Q: The target is an archaeal B box-type domain-containing protein: MKKEVTQNKWFCDVCEREGSYNGKCELCEKEFCYVCEFIGFNPTHIMICKDHQKDDKMKDCIRSFEEKWRKLKSDMKEELIRKLNERGTN

The starting nanobody is: QVQLQESGGGLVQPGGSLRLSCAASGTDVDMFNMGWYRQAPGKERELVASIIPEDRTYYAESVEGRFTISRDNVKNTLYLQMNSLKPEDTAMYYCRDYFYDSWGQGTQVTVSS

Predicted starting complex, target first:
């Protein structure tokens, strides 16, 4: 909740302290500061607050995403190397 | 199993520089947000710098302009470049992965004449 116009300070929805806006939780839209506990994800740039991370199903989902992303990077690297070597064997 | 290993600490004179390294295994350094914390004797551990999914960075006011956090995805290593070191930067420095809530063992930085 924002204060009235005459004084416009930002407060973190997670820690409730005055701070600087960092991001917003994708799941509950709480706004949080840079100092707060939060989880950020590459390459999607999704951020979620730590409160959602305590759910075991959510943690499993994030680990599954991490495994898929790692495999995708590895598969793309192997495919590119193979194609580059085919040029070398002509 | 996620493991983080800090190195690069030591004794340095005021105004000097050090680069801390945090080698990661079991996770990629560019996957989740990561940070550097420090703890001086008798004080609580405090956030010094963090790097988040878009490679945005945060610095505590006490180190802004002097410290730089970065990642090297090839070496799978997080760095903290510390310039213009002051005696008040003396502390044990720790790296952290926020998703796994993993911490390194720490590396001591001592700034003394």
């Amino acid at each position: 909740m924002k204060k009235e116009v005459t004084q416009n300070k930002w407060f973190c929805d997670v820690c409730e302290r005055e701070g600087s806006y960092n991001g917003k939780c994708e799941l509950c839209e709480k706004e949080f500061c840079y100092v707060c506990e939060f989880i950020g994800f590459n390459p999607t740039h999704i951020m979620i607050c730590k409160d959602h991370q305590k759910d075991d199903k959510m943690k499993d989902c994030i680990r599954s995403f991490e495994e898929k992303w790692r495999k995708l990077k590895s598969d793309m690297k192997e495919e590119l190397i193979r194609k580059l070597n085919e040029r070398g064997t002509n | 199993q996620v493991q983080l290993q800090e190195s690069g600490g030591g004794l340095v004179q005021p105004g000097g520089s050090l680069r801390l390294s945090c080698a990661a295994s079991g996770t990629d350094v560019d996957m989740f947000n990561m940070g550097w914390y420090r703890q001086a004797p008798g004080k609580e551990r405090e956030l010094v710098a963090s790097i988040i999914p878009e490679d945005r960075t945060y610095y505590a006011e006490s180190v802004e302009g002097r410290f730089t956090i970065s990642r090297d995805n090839v070496k799978n290593t997080l760095y903290l470049q510390m310039n213009s070191l002051k005696p008040e930067d003396t502390a044990m420095y720790y790296c952290r992965d926020y998703f796994y809530d993993s911490w390194g063992q720490g590396t001591q930085v001592t700034v003394s004449s």

A: Every structure and outcome discussed here is a prediction, and none rests on a binding measurement.

Q: What does N33->V/Y58->D do to the nanobody?

A: The calculation strongly disfavors it. In CDR1, N33 hydrogen-bonds to the backbone of target F38 and G40, while Y58 in CDR2 lies against target Y34 and V35. Valine's side chain cannot make such bonds, but the variant has no reliable placement to inspect. The starting sequence remains the working design.

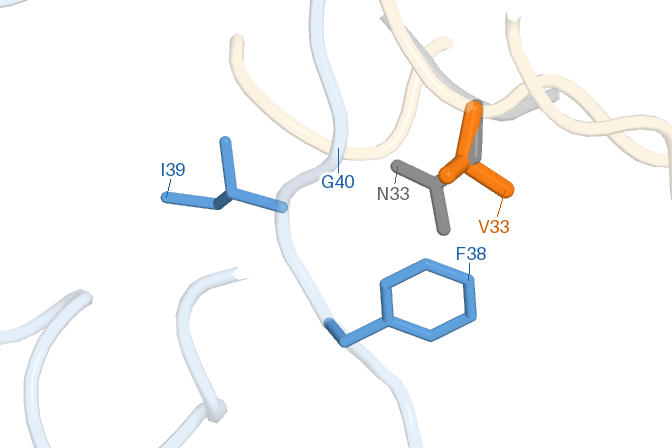
N33->V beside target F38, I39 and G40, with the old side chain gray, the new one orange and the target blue. In every panel, a dashed line is a polar contact in that particular model; the text goes by what most predictions agree on, which may be fewer bonds.

Q: And G26->S/R96->K?

A: The prediction is essentially level, so neither change is kept. Position 26 in CDR1 only grazes the target either way. In CDR3, lysine preserves arginine's salt bridge to target E37, suggesting that either positive side chain can serve.

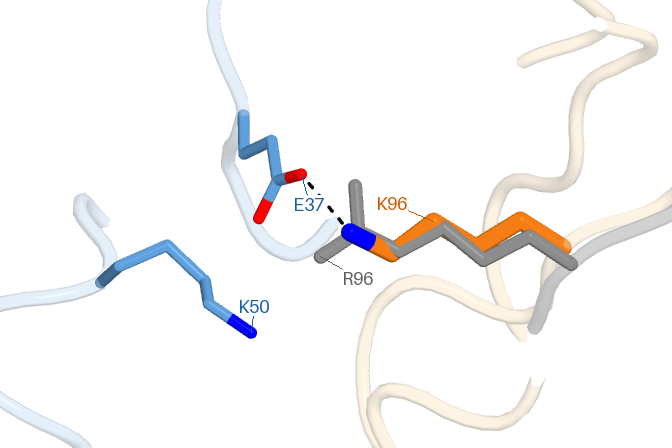
R96->K with target E37 and K50.

Q: What about E54->P, in CDR2?

A: It is predicted to strengthen binding and joins the working design. Proline rests on target H45 as glutamate does, and binder I52 gains contact with target Y34. The rigid ring may steady the loop in a useful shape.

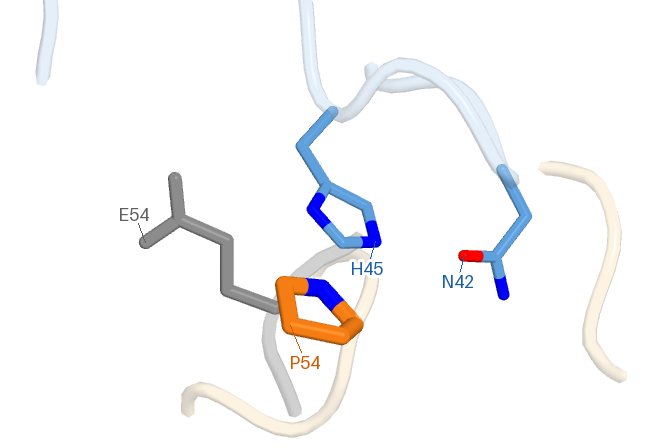
E54->P near target N42 and H45.

Q: How does D28->N/Y58->F fare?

A: It comes out far behind in the prediction. Neutral N28 in CDR1 still touches target R70 but gives up the salt bridges to R70 and K73, and binder T27 loses its hydrogen bond to target E66. F58 retains tyrosine's packing. The lost charge is a plausible cause, though the missing hydroxyl could also matter.

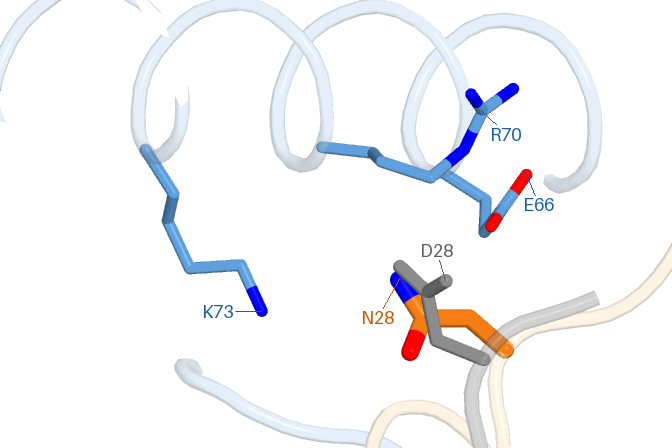
D28->N with target E66, R70 and K73.

Q: What happens with F32->H/R56->Y?

A: This pair is heavily disfavored by the calculation. F32 in CDR1 nestles among target I39, F41, I62 and E66, and R56 in CDR2 hydrogen-bonds to target N22. No dependable complex emerges for the variant, so this round cannot show which contacts fail.

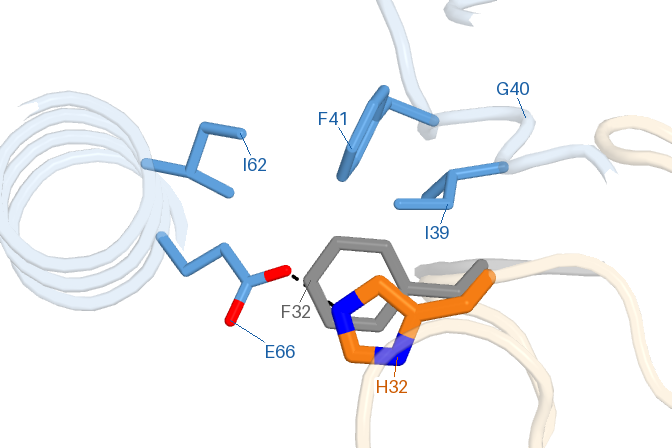
F32->H among target I39, F41, I62 and E66.

Q: And P53->S/D101->E?

A: That design is predicted to bind more tightly, and both changes carry forward. In CDR3, D101 only brushes target K50, whereas the longer glutamate reaches target Q53 and forms a salt bridge with K59. Serine in CDR2 surrenders most of proline's packing on target G40, F41 and N42, while binder M31 gains target P43 and W69. The new bridge may help, but the two effects are not separated.

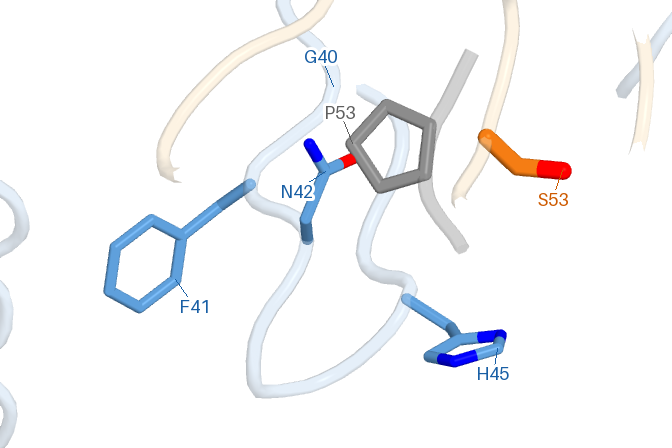
P53->S beside target G40, F41 and N42.

Q: What of P54->E/E101->D?

A: It is predicted to weaken binding. Glutamate at 54 loses proline's hold on target N42 and H45, and the shorter aspartate pairs with target K50 instead of K59. The working design keeps P54 and E101.

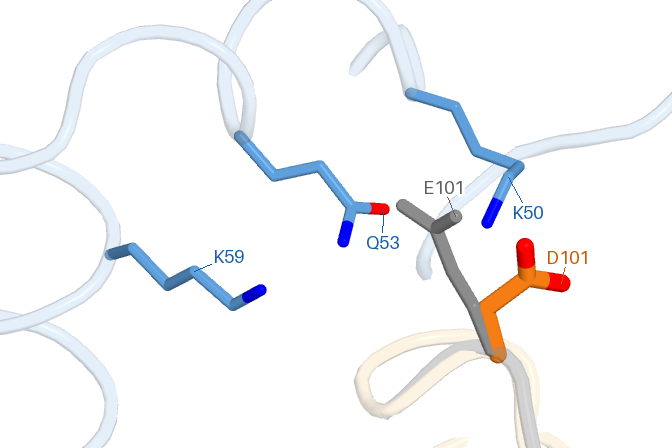
E101->D with target K50, Q53 and K59.

Q: How about Y58->N/F99->P?

A: Much weaker binding is predicted. N58 still meets target Y34, but proline in CDR3 loses F99's packing against target I39, K59 and I62, making just a backbone hydrogen bond to Q53. Uncovering that largely nonpolar patch probably contributes.

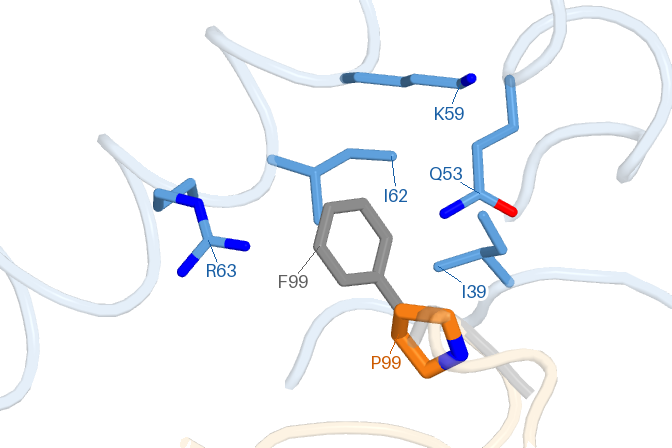
F99->P near target I39, Q53, K59 and I62.

Q: What does F32->H do alone?

A: It falls far behind in the prediction. Histidine trades packing on target F41, I62 and E66 for hydrogen bonds to G40 and E66, and neighboring binder N33 loses its bonds to target G40. New polar contacts seem a poor substitute for the phenyl ring's fit.

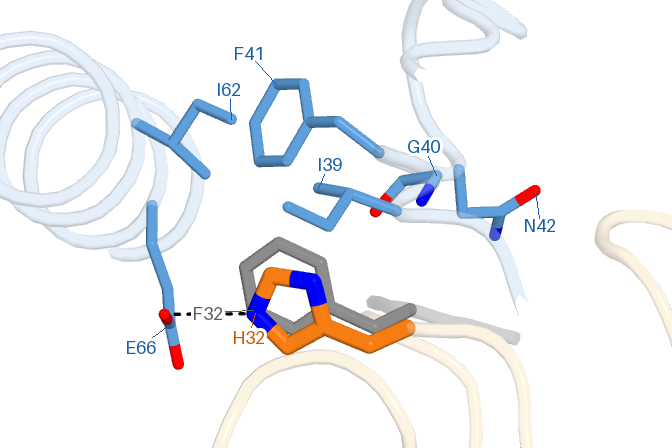
F32->H with target G40, F41, I62 and E66.

Q: And Y58->V?

A: The calculation disfavors it by a wide margin. Valine still touches target Y34, so the local contact does not explain the drop. Elsewhere, binder R56 loses its hydrogen bond to Y34 and binder E101 its bridge to target K59, hinting that tyrosine helps position the wider interface.

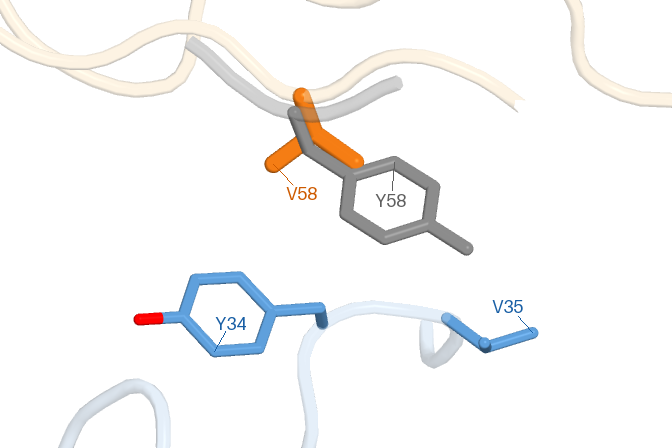
Y58->V beside target Y34 and V35.

Q: What follows from P54->Q/R56->V?

A: This variant is predicted to bind more weakly. Glutamine finds no lasting contact where proline meets target N42 and H45. Valine cannot reproduce arginine's hydrogen bonds to target N22 and Y34, so CDR2 appears to loosen at both positions.

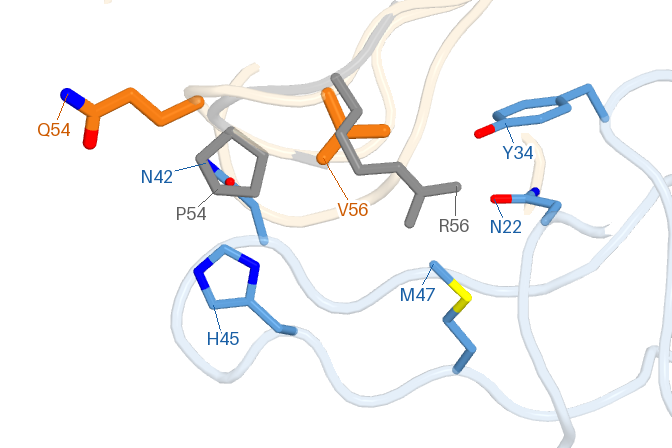
P54->Q/R56->V with target N22, Y34, N42 and H45.

Q: How does F32->M/Y98->Q compare?

A: It comes out behind in the prediction. Methionine keeps contact with target E66 but not F41 or I62, and binder N33 loses its backbone pairing with target G40. In CDR3, glutamine swaps tyrosine's packing on target F38 for a bond to its backbone and contact with target E37. Being nonpolar may not suffice at 32, though either change could be responsible.

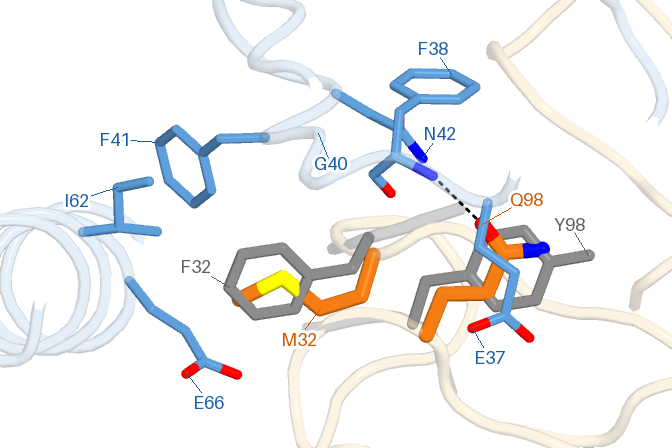
F32->M/Y98->Q among target E37, F38, F41, I62 and E66.

Q: What about M31->F, in CDR1?

A: The calculation disfavors it. The ring keeps target F41, E66 and W69 and gains F65, but loses P43, while binder D30 loses its backbone hydrogen bond to target N42. Flexible methionine may fit this surface with less disturbance.

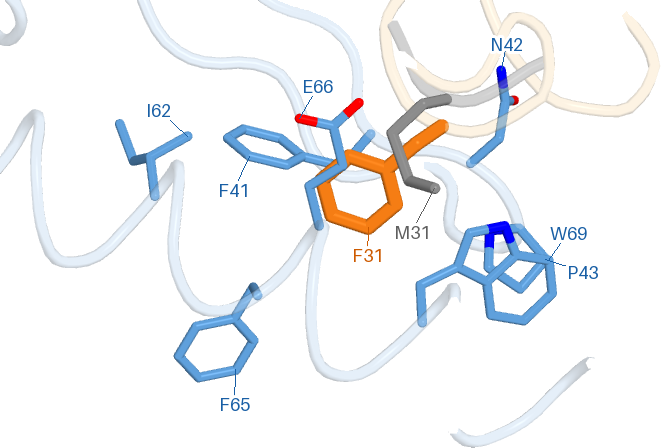
M31->F near target F41, P43, F65 and W69.

Q: And M31->S/R96->D?

A: Predicted binding weakens sharply. Small serine hydrogen-bonds to target E66 but leaves target F41, P43 and W69. Aspartate at 96 loses the salt bridge to target E37, which would be expected to repel it. Both losses plausibly count.

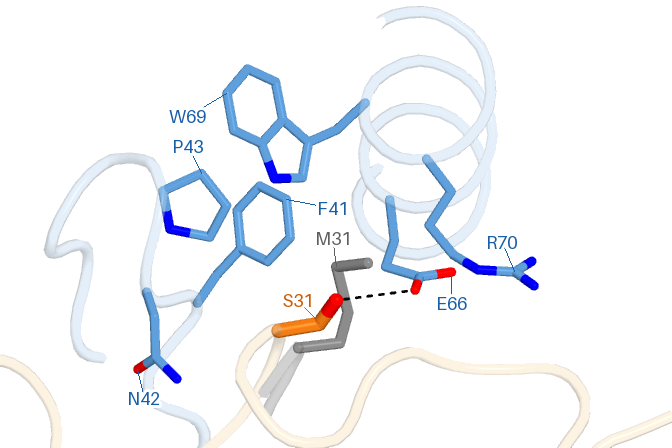
M31->S with target F41, P43, E66 and W69.

Q: What does I52->P/R56->D do?

A: It comes out ahead in the prediction and becomes the working design. In CDR2, proline keeps isoleucine's packing on target Y34 and F38. Aspartate lets go of target N22 but both hydrogen-bonds to and rests against Y34. The contacts show no clear net gain, so a stiffer loop is one possible reason, and neither change can be credited alone.

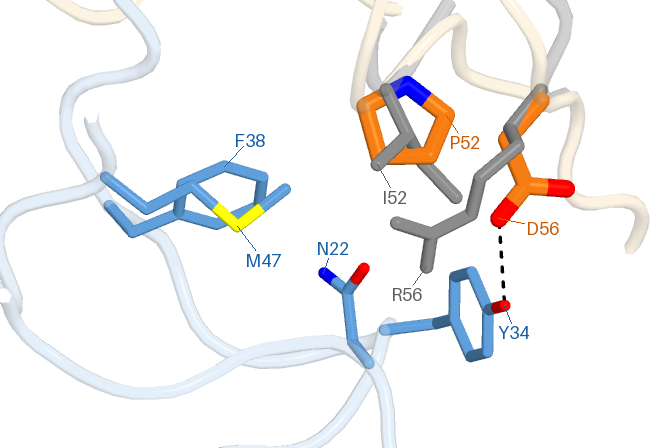
I52->P/R56->D beside target N22, Y34 and F38.

Q: How does F99->K/Y100->F turn out?

A: It is predicted to bind far more weakly and is dropped. Lysine gains a salt bridge to target E66 and still touches I62, but loses target I39, K59 and R63. Without its hydroxyl, binder residue 100 loses its bond to E66 and has no stable contact. The new charge pair apparently cannot compensate.

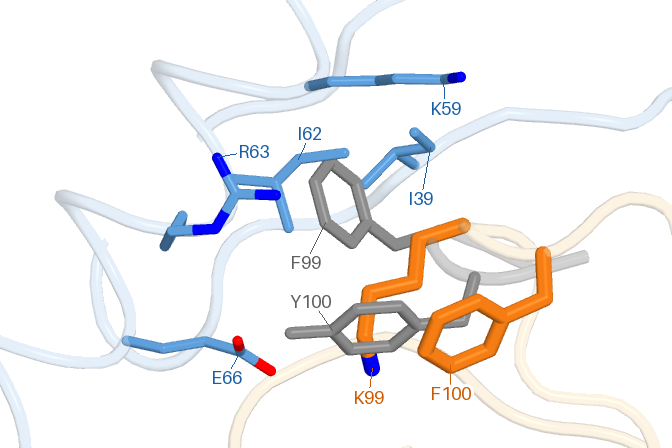
F99->K/Y100->F with target I39, K59, I62, R63 and E66.

Q: Which design is best overall?

A: The one carrying I52->P/P53->S/E54->P/R56->D/D101->E, which stands far ahead of the start in the prediction: QVQLQESGGGLVQPGGSLRLSCAASGTDVDMFNMGWYRQAPGKERELVASIPSPDDTYYAESVEGRFTISRDNVKNTLYLQMNSLKPEDTAMYYCRDYFYESWGQGTQVTVSS

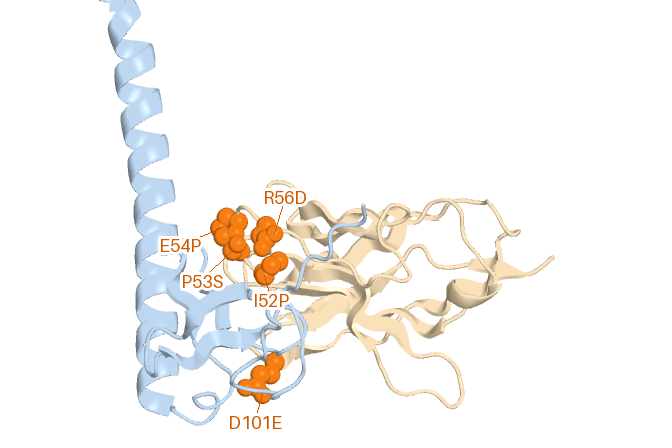
The final complex, with the target pale blue, the binder pale orange and side chains that differ from the start as orange spheres.

Q: What does this target want from a binder?

A: The predictions favor nonpolar packing surrounded by specific polar contacts. Flexible M31 covers target F41, P43 and W69, while aromatic F32 and F99 flank target I62. Binder N33 hydrogen-bonds to the target backbone at F38 and G40. In CDR2, they favor proline at 54 against target H45, and tyrosine at 58 with the P52 and D56 pair around target Y34.

The favored charges are complementary: a positive residue at 96 for target E37, aspartate at 28 for target R70, and glutamate at 101 to reach target K59. Binder T27 and Y100 supply hydrogen bonds to target E66. Support for these polar contacts is less direct, since none of these residues is changed alone.

The calculations argue against histidine at 32, phenylalanine at 31 and valine at 58, and, from paired changes, against removing the ring at 99 or reversing the charge at 96. Variants that trade nonpolar packing at 31, 32 or 99 for a new hydrogen bond or salt bridge are consistently predicted to bind more weakly.